Q: The target is 7,8-dihydroneopterin aldolase from Bacteroidota: MLTVHLEDLVFHAHHGVYSGESAVGNSFQVSLSVSYDEENIKLNDLQNVINYEELYNIVKKRMAIPMPLLEEVAESIIRKIRHEYAKIKKVSITILKLNAPIEGIHGKVGITLTKKFD

The starting binder is a nanobody, numbered sequentially: QVQLVESGGGLVQAGGSLRLSCTASGRTSSIKGLAWFRQAPGKEREFLATVYPKGDRIYYMDSVKGRFTISRDKGKNTVYLQMDSLKPEDTAVYYCTAMLDYGLWFDYWGQGTQVTVSS

Predicted structure:
């Protein structure tokens, strides 16, 4: 099982349901892992390896369009990755708001969505 | 499949208004979101506004908030962009896009409509 990692990518984006939150935007930290079987794949051949630059572009494009819920952002990214790469066995994405304006919270808050495929 | 056609662009003087339309055809029942972008010459496409039919949630970029209004007509599968107080820097090709199943938001674009704002 080979896993491609994109870790701690930072985006400024306008996701959320609160008017002040969506208008001003927030910084978001995104981590993504994509796993697939490397059997019969020549790892020195870029055509047979899932390209992390392509994965980054999927995330970047999705983060550019606001959505109400981070769960919907995550689902959209996973579905796009699965559409582009049919051989994927597992995708996991974590999306965290940095400096969320929640009383008593001084850290990162967000979600992780994980999908497995047969 | 979904096809998107923009219309309503043209030449307008600064301070004027235009209303753009984007009509969707094909498998439109799968549309979960609609958005407007623009692209000025030599620049990347810029997000402007989006509407999500579920819950009627609307988002604007700060640069157009208060001047542009996104709306839709459920019966005609049409999204509109009302653009008021137009400025020369609003000159661009305006595009609409749709979000469907499988995260195909960025794969369905119209051909674009030109908006030119003269001083």
């Amino acid at each position: 099982m080979l896993t491609v990692h994109l870790e701690d990518l930072v985006f400024h984006a306008h996701h959320g349901v609160y008017s002040g939150e969506s208008a001003v935007g927030n910084s978001f930290q995104v981590s993504l892992s994509v796993s697939y079987d490397e059997e019969n794949i020549k790892l020195n051949d870029l055509q047979n390896v899932i390209n992390y630059e392509e994965l980054y572009n999927i995330v970047k494009k999705r983060m550019a369009i606001p959505m109400p819920l981070l769960e919907e952002v995550a689902e959209s990214i996973i579905r796009k990755i699965r559409h582009e790469y049919a051989k994927i066995k597992k995708v996991s994405i974590t999306i965290l708001k940095l400096n969320a304006p929640i009383e008593g919270i001084h850290g990162k808050v967000g979600i992780t969505l994980t999908k497995k495929f047969d | 499949q979904v096809q998107l056609v923009e219309s309503g662009g043209g030449l307008v003087q600064a301070g004027g208004s235009l209303r753009l339309s984007c009509t969707a055809s094909g498998r439109t029942s799968s549309i979960k979101g609609l958005a407007w972008f623009r692209q000025a010459p030599g620049k990347e496409r810029e997000f402007l506004a989006t509407v999500y039919p579920k819950g009627d949630r609307i988002y604007y970029m700060d640069s157009v908030k208060g001047r542009f209004t996104i709306s839709r007509d459920k019966g005609k599968n049409t999204v509109y962009l009302q653009m008021d107080s137009l400025k020369p820097e609003d000159t661009a090709v305006y595009y609409c896009t749709a979000m469907l199943d499988y995260g195909l938001w960025f794969d369905y674009w119209g051909q674009g409509t030109q908006v030119t704002v003269s001083s």

A: All structures and binding outcomes here are computed predictions, not assay measurements.

Q: Is changing the binder's tyrosine 59 to arginine, in CDR2, predicted to improve on the start?

A: No, a step backward. Tyr59 rests against target Ser22, Pro66 and Pro68, while the mutant cannot be placed reliably. A flat ring probably suits those prolines better than a flexible, charged chain.

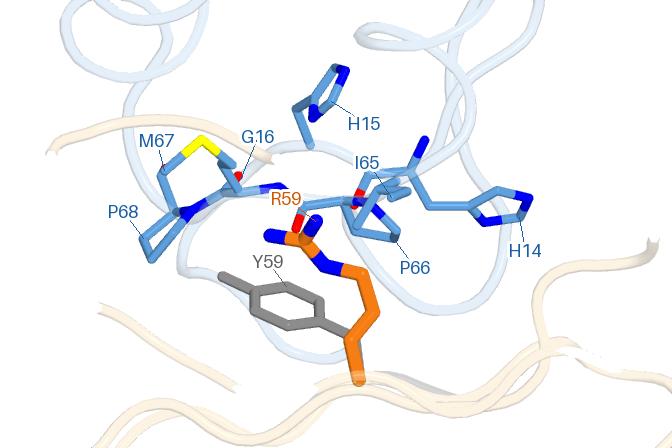
Tyrosine 59 to arginine on the starting pose near target Pro66 and Pro68, with the old side chain gray, the new orange and the target blue. In every panel, a dashed line is a polar contact in that particular model; the text follows the consensus of the predictions, so the two can differ.

Q: Would lysine 32 to tyrosine, in CDR1, make the binder better?

A: Probably not; it looks unchanged. Lys32 sits near the like-charged target Arg79, whereas Tyr32 hydrogen bonds to target Glu72. Binder Leu104 also moves from target His83 to Ser76. These rearrangements bring no net gain, so the start remains the working design.

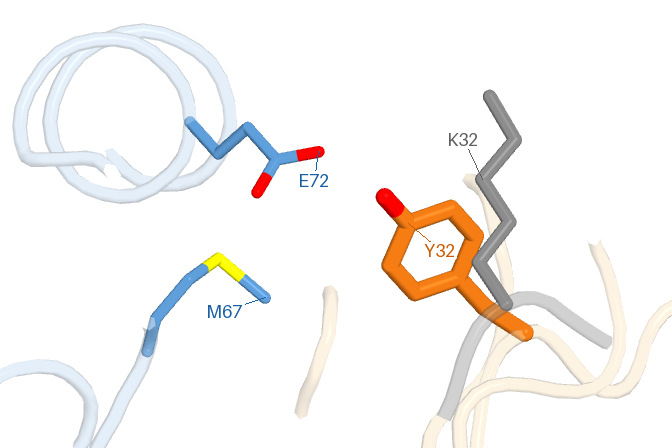
Lysine 32 to tyrosine, with target Met67 and Glu72.

Q: Does predicted affinity improve with glycine 55 to arginine and arginine 57 to lysine in CDR2, plus leucine 104 to tyrosine in CDR3?

A: Yes, it improves, and this becomes the working design. The binder shifts position. Arg55 reaches target Pro68 and Leu69, where glycine made no lasting contact. Position 57 trades target Pro68 and a Glu72 salt bridge for packing and a backbone hydrogen bond at Val17. Position 104 leaves target His83 to lie along Glu72, Glu75, Ser76 and Arg79. Binder Asp107 loses its salt bridge to target Lys80. Broader coverage may explain the gain, but no single change can be credited.

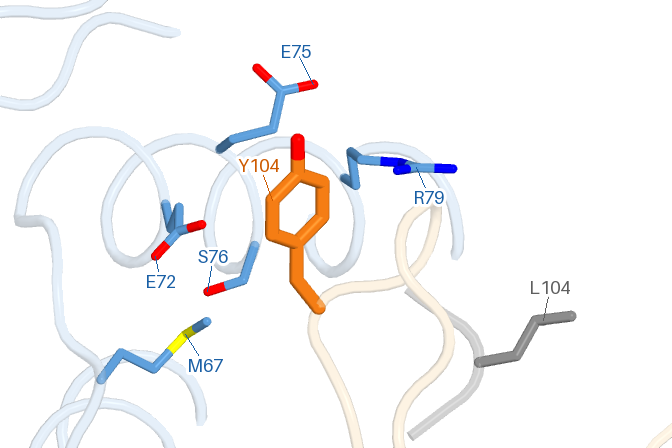
Leucine 104 to tyrosine near target Glu72, Glu75, Ser76 and Arg79, with the old binder laid onto the new pose.

Q: Would tyrosine 59 to leucine, with methionine 99 to arginine in CDR3, help or hurt the interaction?

A: Hurt, and badly, in the prediction. Tyr59 now hydrogen bonds to the target's Gly16 backbone and touches Pro66 and Met67; binder Met99 also touches Met67. The mutant has no dependable pose. Leucine cannot make that bond, and arginine brings charge to a nonpolar contact, so either could be responsible.

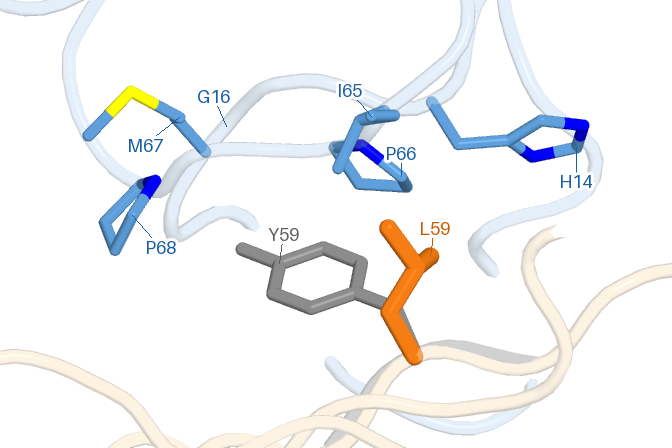
Tyrosine 59 to leucine on the earlier pose, with target Gly16, Pro66 and Met67.

Q: Are lysine 32 to tyrosine, lysine 57 to arginine and tyrosine 104 to leucine together a predicted improvement on the working design?

A: No, a step backward. Position 32 swaps its current salt bridge to target Glu72 for a hydrogen bond and adds contact with Met67. Arg57 stays against target Val17 without the backbone bond, and Leu104 holds none of tyrosine's contacts. Those two losses plausibly outweigh any gain.

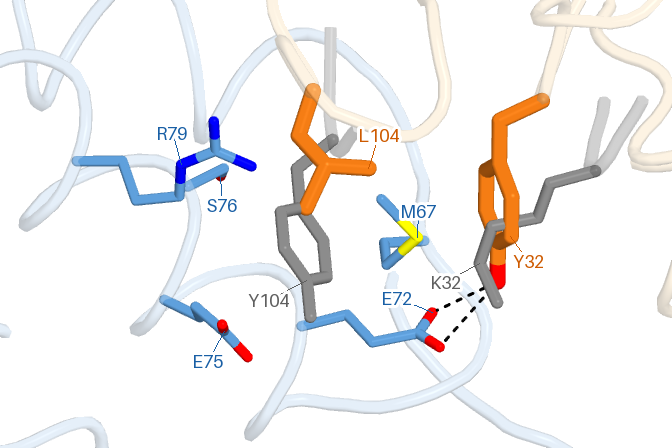
Tyrosine 104 to leucine and lysine 32 to tyrosine, with target Met67, Glu72 and Ser76.

Q: Would lysine 32 to tyrosine alone make the working design better?

A: Probably, yes, and it is carried forward. Tyr32 replaces the salt bridge by both hydrogen bonding to target Glu72 and leaning against it. Binder Tyr104 gives up target Arg79 for Met67, while binder Trp105 and Phe106 reach target Ile58 and Ile65, respectively. This change was neutral in the starting design, so its value seems to depend on the surrounding residues and pose.

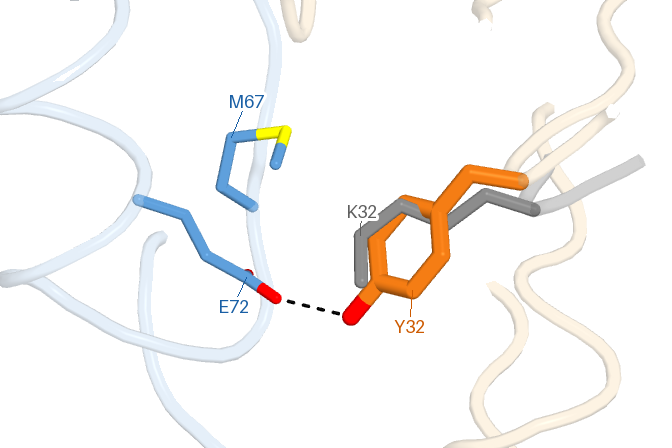
Lysine 32 to tyrosine, with target Met67 and Glu72.

Q: Do leucine 100 to proline and glycine 103 to asparagine, both in CDR3, improve predicted affinity?

A: Yes, it improves, and both join the working design. The contacts do not explain why. Position 100 has no lasting hold on the target either way, and position 103 still only grazes target Ser76 and Arg79. Adding proline and removing glycine might stiffen the loop in a useful shape.

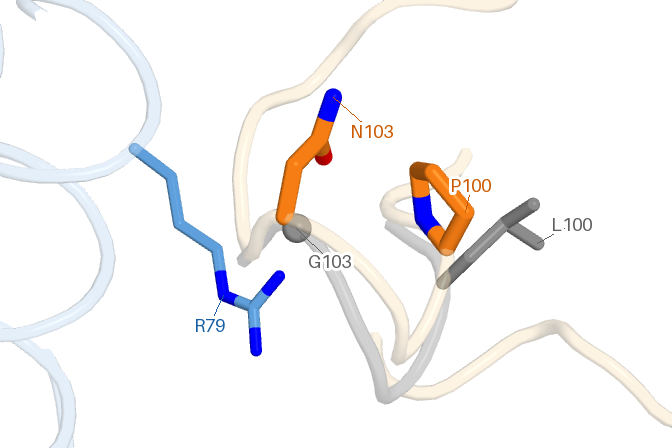
Glycine 103 to asparagine and leucine 100 to proline, with target Arg79.

Q: Would tyrosine 52 to leucine, in CDR2, help or hurt?

A: It is predicted to hurt greatly. Tyr52 covers target Pro66, Met67 and Pro68 and hydrogen bonds to the Pro66 backbone. Leucine keeps only Pro68, and binder Trp105 loses its bond to the target's Ser76 backbone. A nonpolar side chain alone is apparently not enough here.

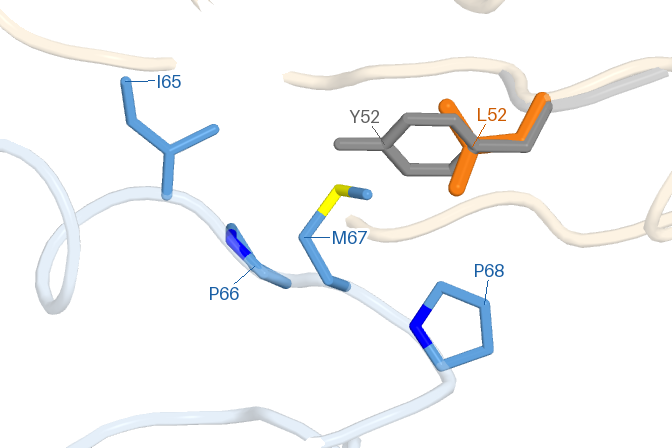
Tyrosine 52 to leucine, with target Pro66, Met67 and Pro68.

Q: Is tyrosine 104 to leucine, by itself, predicted to be an improvement?

A: No, a long step backward. Tyr104 spans target Met67, Glu72, Glu75 and Ser76, with a backbone hydrogen bond linking it to Arg62. Leucine merely brushes Ser76. This isolates the importance of Tyr104, whose large ring and polar tip probably suit that partly charged surface.

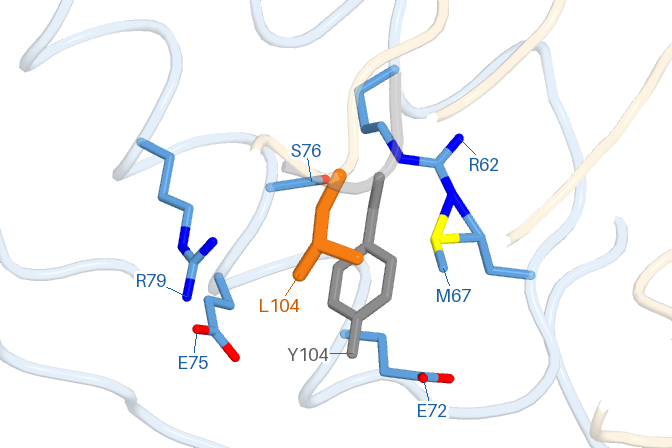
Tyrosine 104 to leucine, with target Arg62, Met67, Glu72, Glu75 and Ser76.

Q: Would methionine 99 to threonine make the binder better?

A: Probably not; it looks worse. Met99 lies against target Met67, and threonine loses that contact. The short, branched side chain likely cannot reach as far.

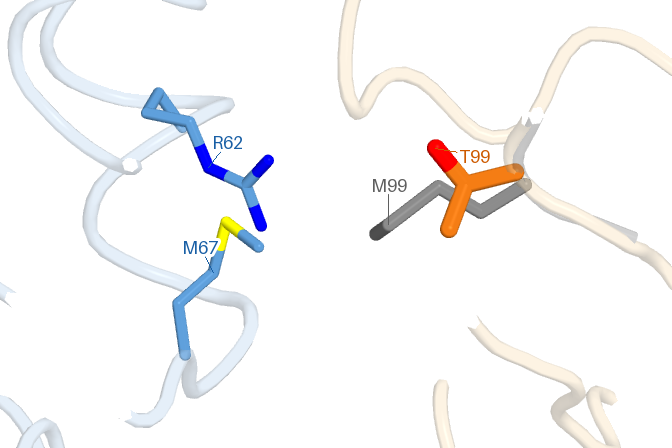
Methionine 99 to threonine, with target Arg62 and Met67.

Q: Do tyrosine 104 to threonine and tryptophan 105 to glutamate, in CDR3, improve predicted affinity?

A: No, it drops sharply. Thr104 has only a backbone hydrogen bond with target Ser76. Trp105 fits against target Ile58, Lys61, Arg62, Ser76 and Lys80 and bonds to the Ser76 backbone; glutamate retains just Lys80, forming a salt bridge. That bridge and new contacts from binder Tyr102 and Asn103 seem poor compensation for two large rings.

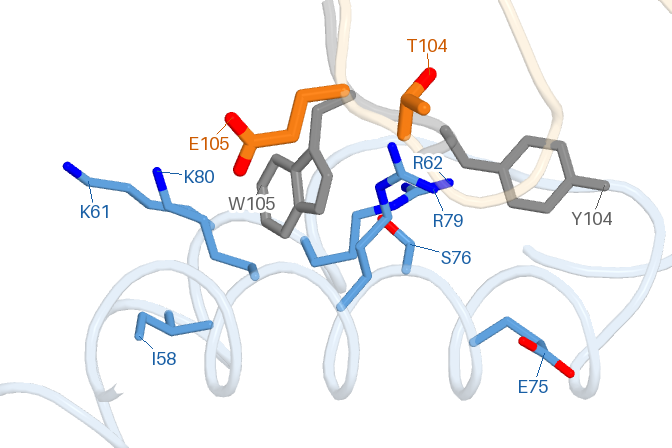
Tryptophan 105 to glutamate and tyrosine 104 to threonine, with target Ile58, Arg62, Ser76 and Lys80.

Q: Would threonine 50 to proline, in CDR2, help or hurt?

A: Hurt, according to the prediction. Thr50 only skims target Pro66, and proline makes no stable contact. Binder Tyr32 gains target Met67, but binder Phe37 loses Ile65, and binder Arg55 loses Leu69 and its salt bridge to Glu72. Proline may distort the backbone that positions these residues.

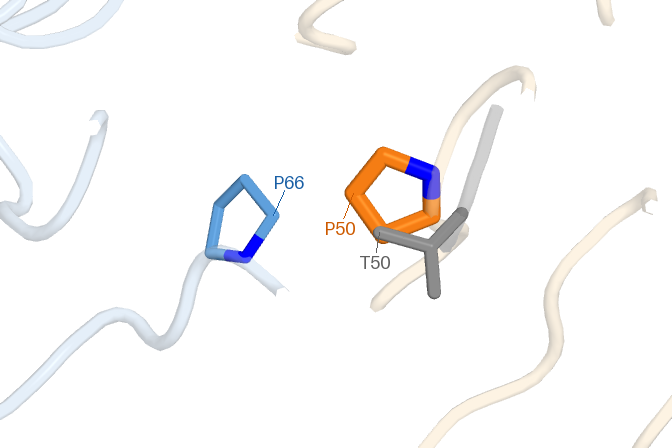
Threonine 50 to proline, with target Pro66.

Q: Is a mutant with tyrosine 52 to aspartate, tyrosine 59 to methionine and CDR3's aspartate 107 to tyrosine a predicted improvement?

A: No, a major step backward, with no trustworthy pose. Asp107 has no regular target partner, but both tyrosines cover target Pro66 and Pro68 and bond to the target's backbone. Their removal is the likelier cause, though the three effects cannot be separated.

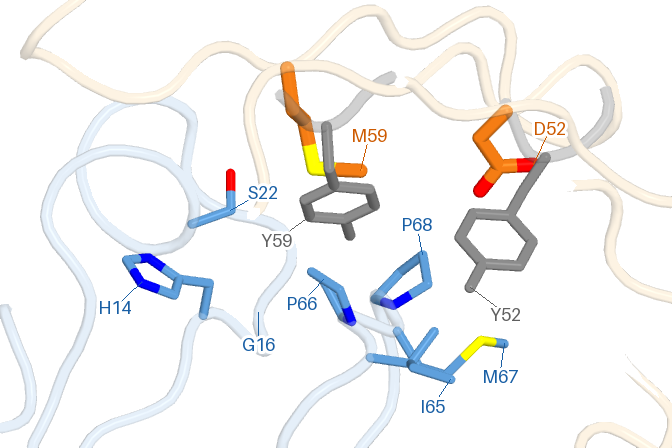
Tyrosine 59 to methionine and tyrosine 52 to aspartate, with target Gly16, Ser22, Pro66 and Pro68.

Q: Would tyrosine 52 to phenylalanine with methionine 99 to lysine make the binder better?

A: Probably not; it looks much worse. Phe52 keeps the packing on target Pro66 through Pro68 but lacks the hydroxyl for the backbone bond. Lys99 still touches target Met67, now bringing a charge beside it. Binder Tyr104 also loses target Arg62 and Met67. The missing hydroxyl, the added charge or both could be to blame.

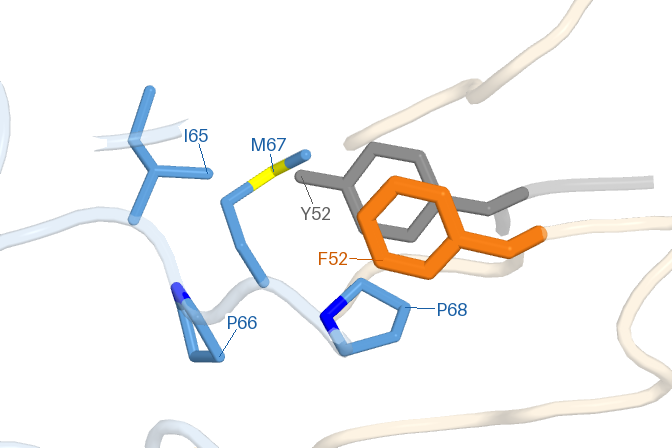
Tyrosine 52 to phenylalanine, with target Pro66, Met67 and Pro68.

Q: Does predicted affinity improve with asparagine 103 to isoleucine and tyrosine 104 to histidine?

A: No, it falls steeply. The pose moves, and Ile103 engages target Arg79, Lys80 and His83, which goes beyond asparagine's light touch. However, His104 keeps none of tyrosine's contacts, and the binder's framework Phe37 and Phe47 both leave target Ile65. The new foothold appears to cost more than it supplies.

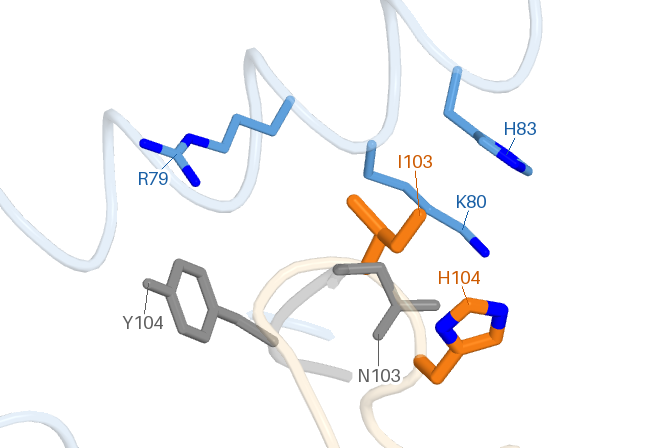
Tyrosine 104 to histidine and asparagine 103 to isoleucine near target Arg79, Lys80 and His83, with the old binder laid onto the new pose.

Q: Would arginine 55 to tyrosine, with tyrosine 102 to proline and asparagine 103 to aspartate in CDR3, help or hurt?

A: The prediction is that they hurt severely. Tyr55 keeps target Pro68 and Leu69, but the Glu72 salt bridge becomes a hydrogen bond. Pro102 touches target Glu72 and loses Tyr102's backbone bond with Arg79. Asp103 bonds with that arginine instead, yet sits near the negative target Glu75. Poorer charge matching and an altered loop may both contribute.

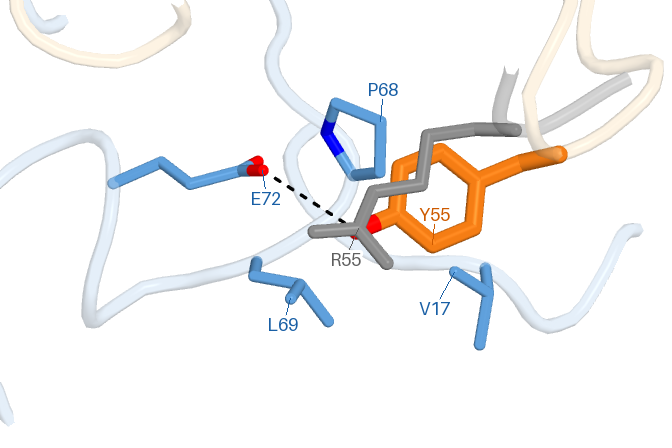
Arginine 55 to tyrosine, with target Pro68, Leu69 and Glu72.

Q: Are tyrosine 32 to lysine, lysine 57 to arginine and tyrosine 104 to leucine predicted to improve on the working design?

A: No, a step backward. Lys32 forms a salt bridge with target Glu72 in place of tyrosine's hydrogen bond and packing. Arg57 preserves the hold on target Val17 and adds Pro68. Leu104 retains only target Glu75 and Ser76. The decline fits the single changes at 32 and 104, though it is milder than with Leu104 alone.

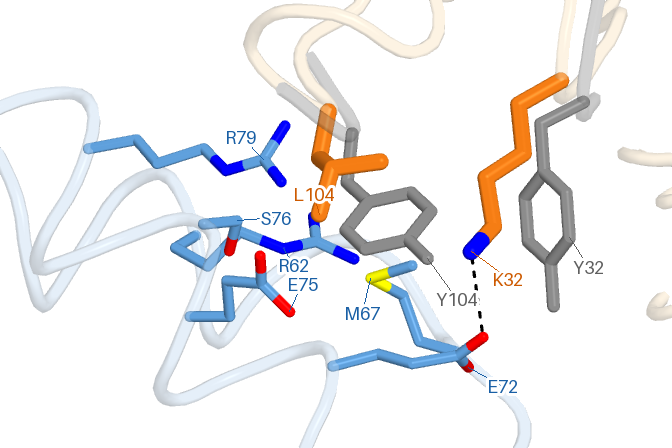
Tyrosine 104 to leucine and tyrosine 32 to lysine, with target Glu72, Glu75 and Ser76.

Q: Which design comes out best?

A: The working design that adds Tyr32, Arg55, Lys57, Pro100, Asn103 and Tyr104 to the start. It is predicted to be far better than the original, with a confidently modelled interface.

Its sequence is: QVQLVESGGGLVQAGGSLRLSCTASGRTSSIYGLAWFRQAPGKEREFLATVYPKRDKIYYMDSVKGRFTISRDKGKNTVYLQMDSLKPEDTAVYYCTAMPDYNYWFDYWGQGTQVTVSS

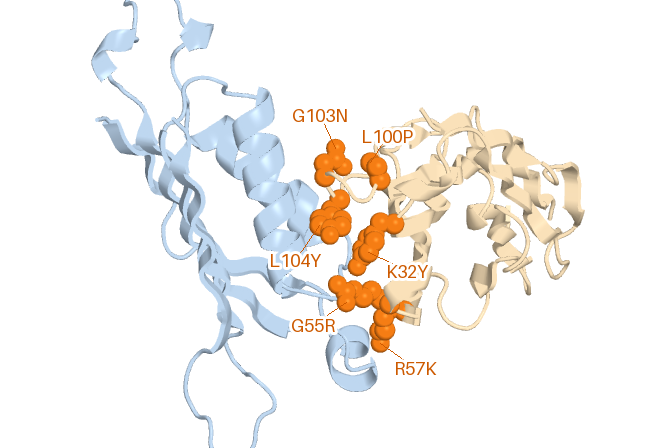
The whole final complex, with the target pale blue, the binder pale orange and side chains that differ from the start as orange spheres.

Q: What does this target want from a binder?

A: The predictions favor aromatic side chains around the target loop from Ile65 to Leu69. Binder Tyr52 and Tyr59 cover its prolines while hydrogen bonding to target backbone, Phe37, Phe47 and Phe106 meet Ile65, and the long, nonpolar Met99 reaches Met67.

On the neighboring target helices, they favor the broad rings of binder Tyr104 and Trp105, although the tryptophan is never changed alone. Target Glu72 pairs with binder Tyr32 and the positive Arg55, while binder Lys57 holds target Val17. Binder Pro100 and Asn103 are favored as a pair, perhaps for loop shape.

The predictions argue against replacing the binder's tyrosines at 52, 59 or 104, shortening Met99, putting proline at 50, or giving up broad ring packing for a lone salt bridge.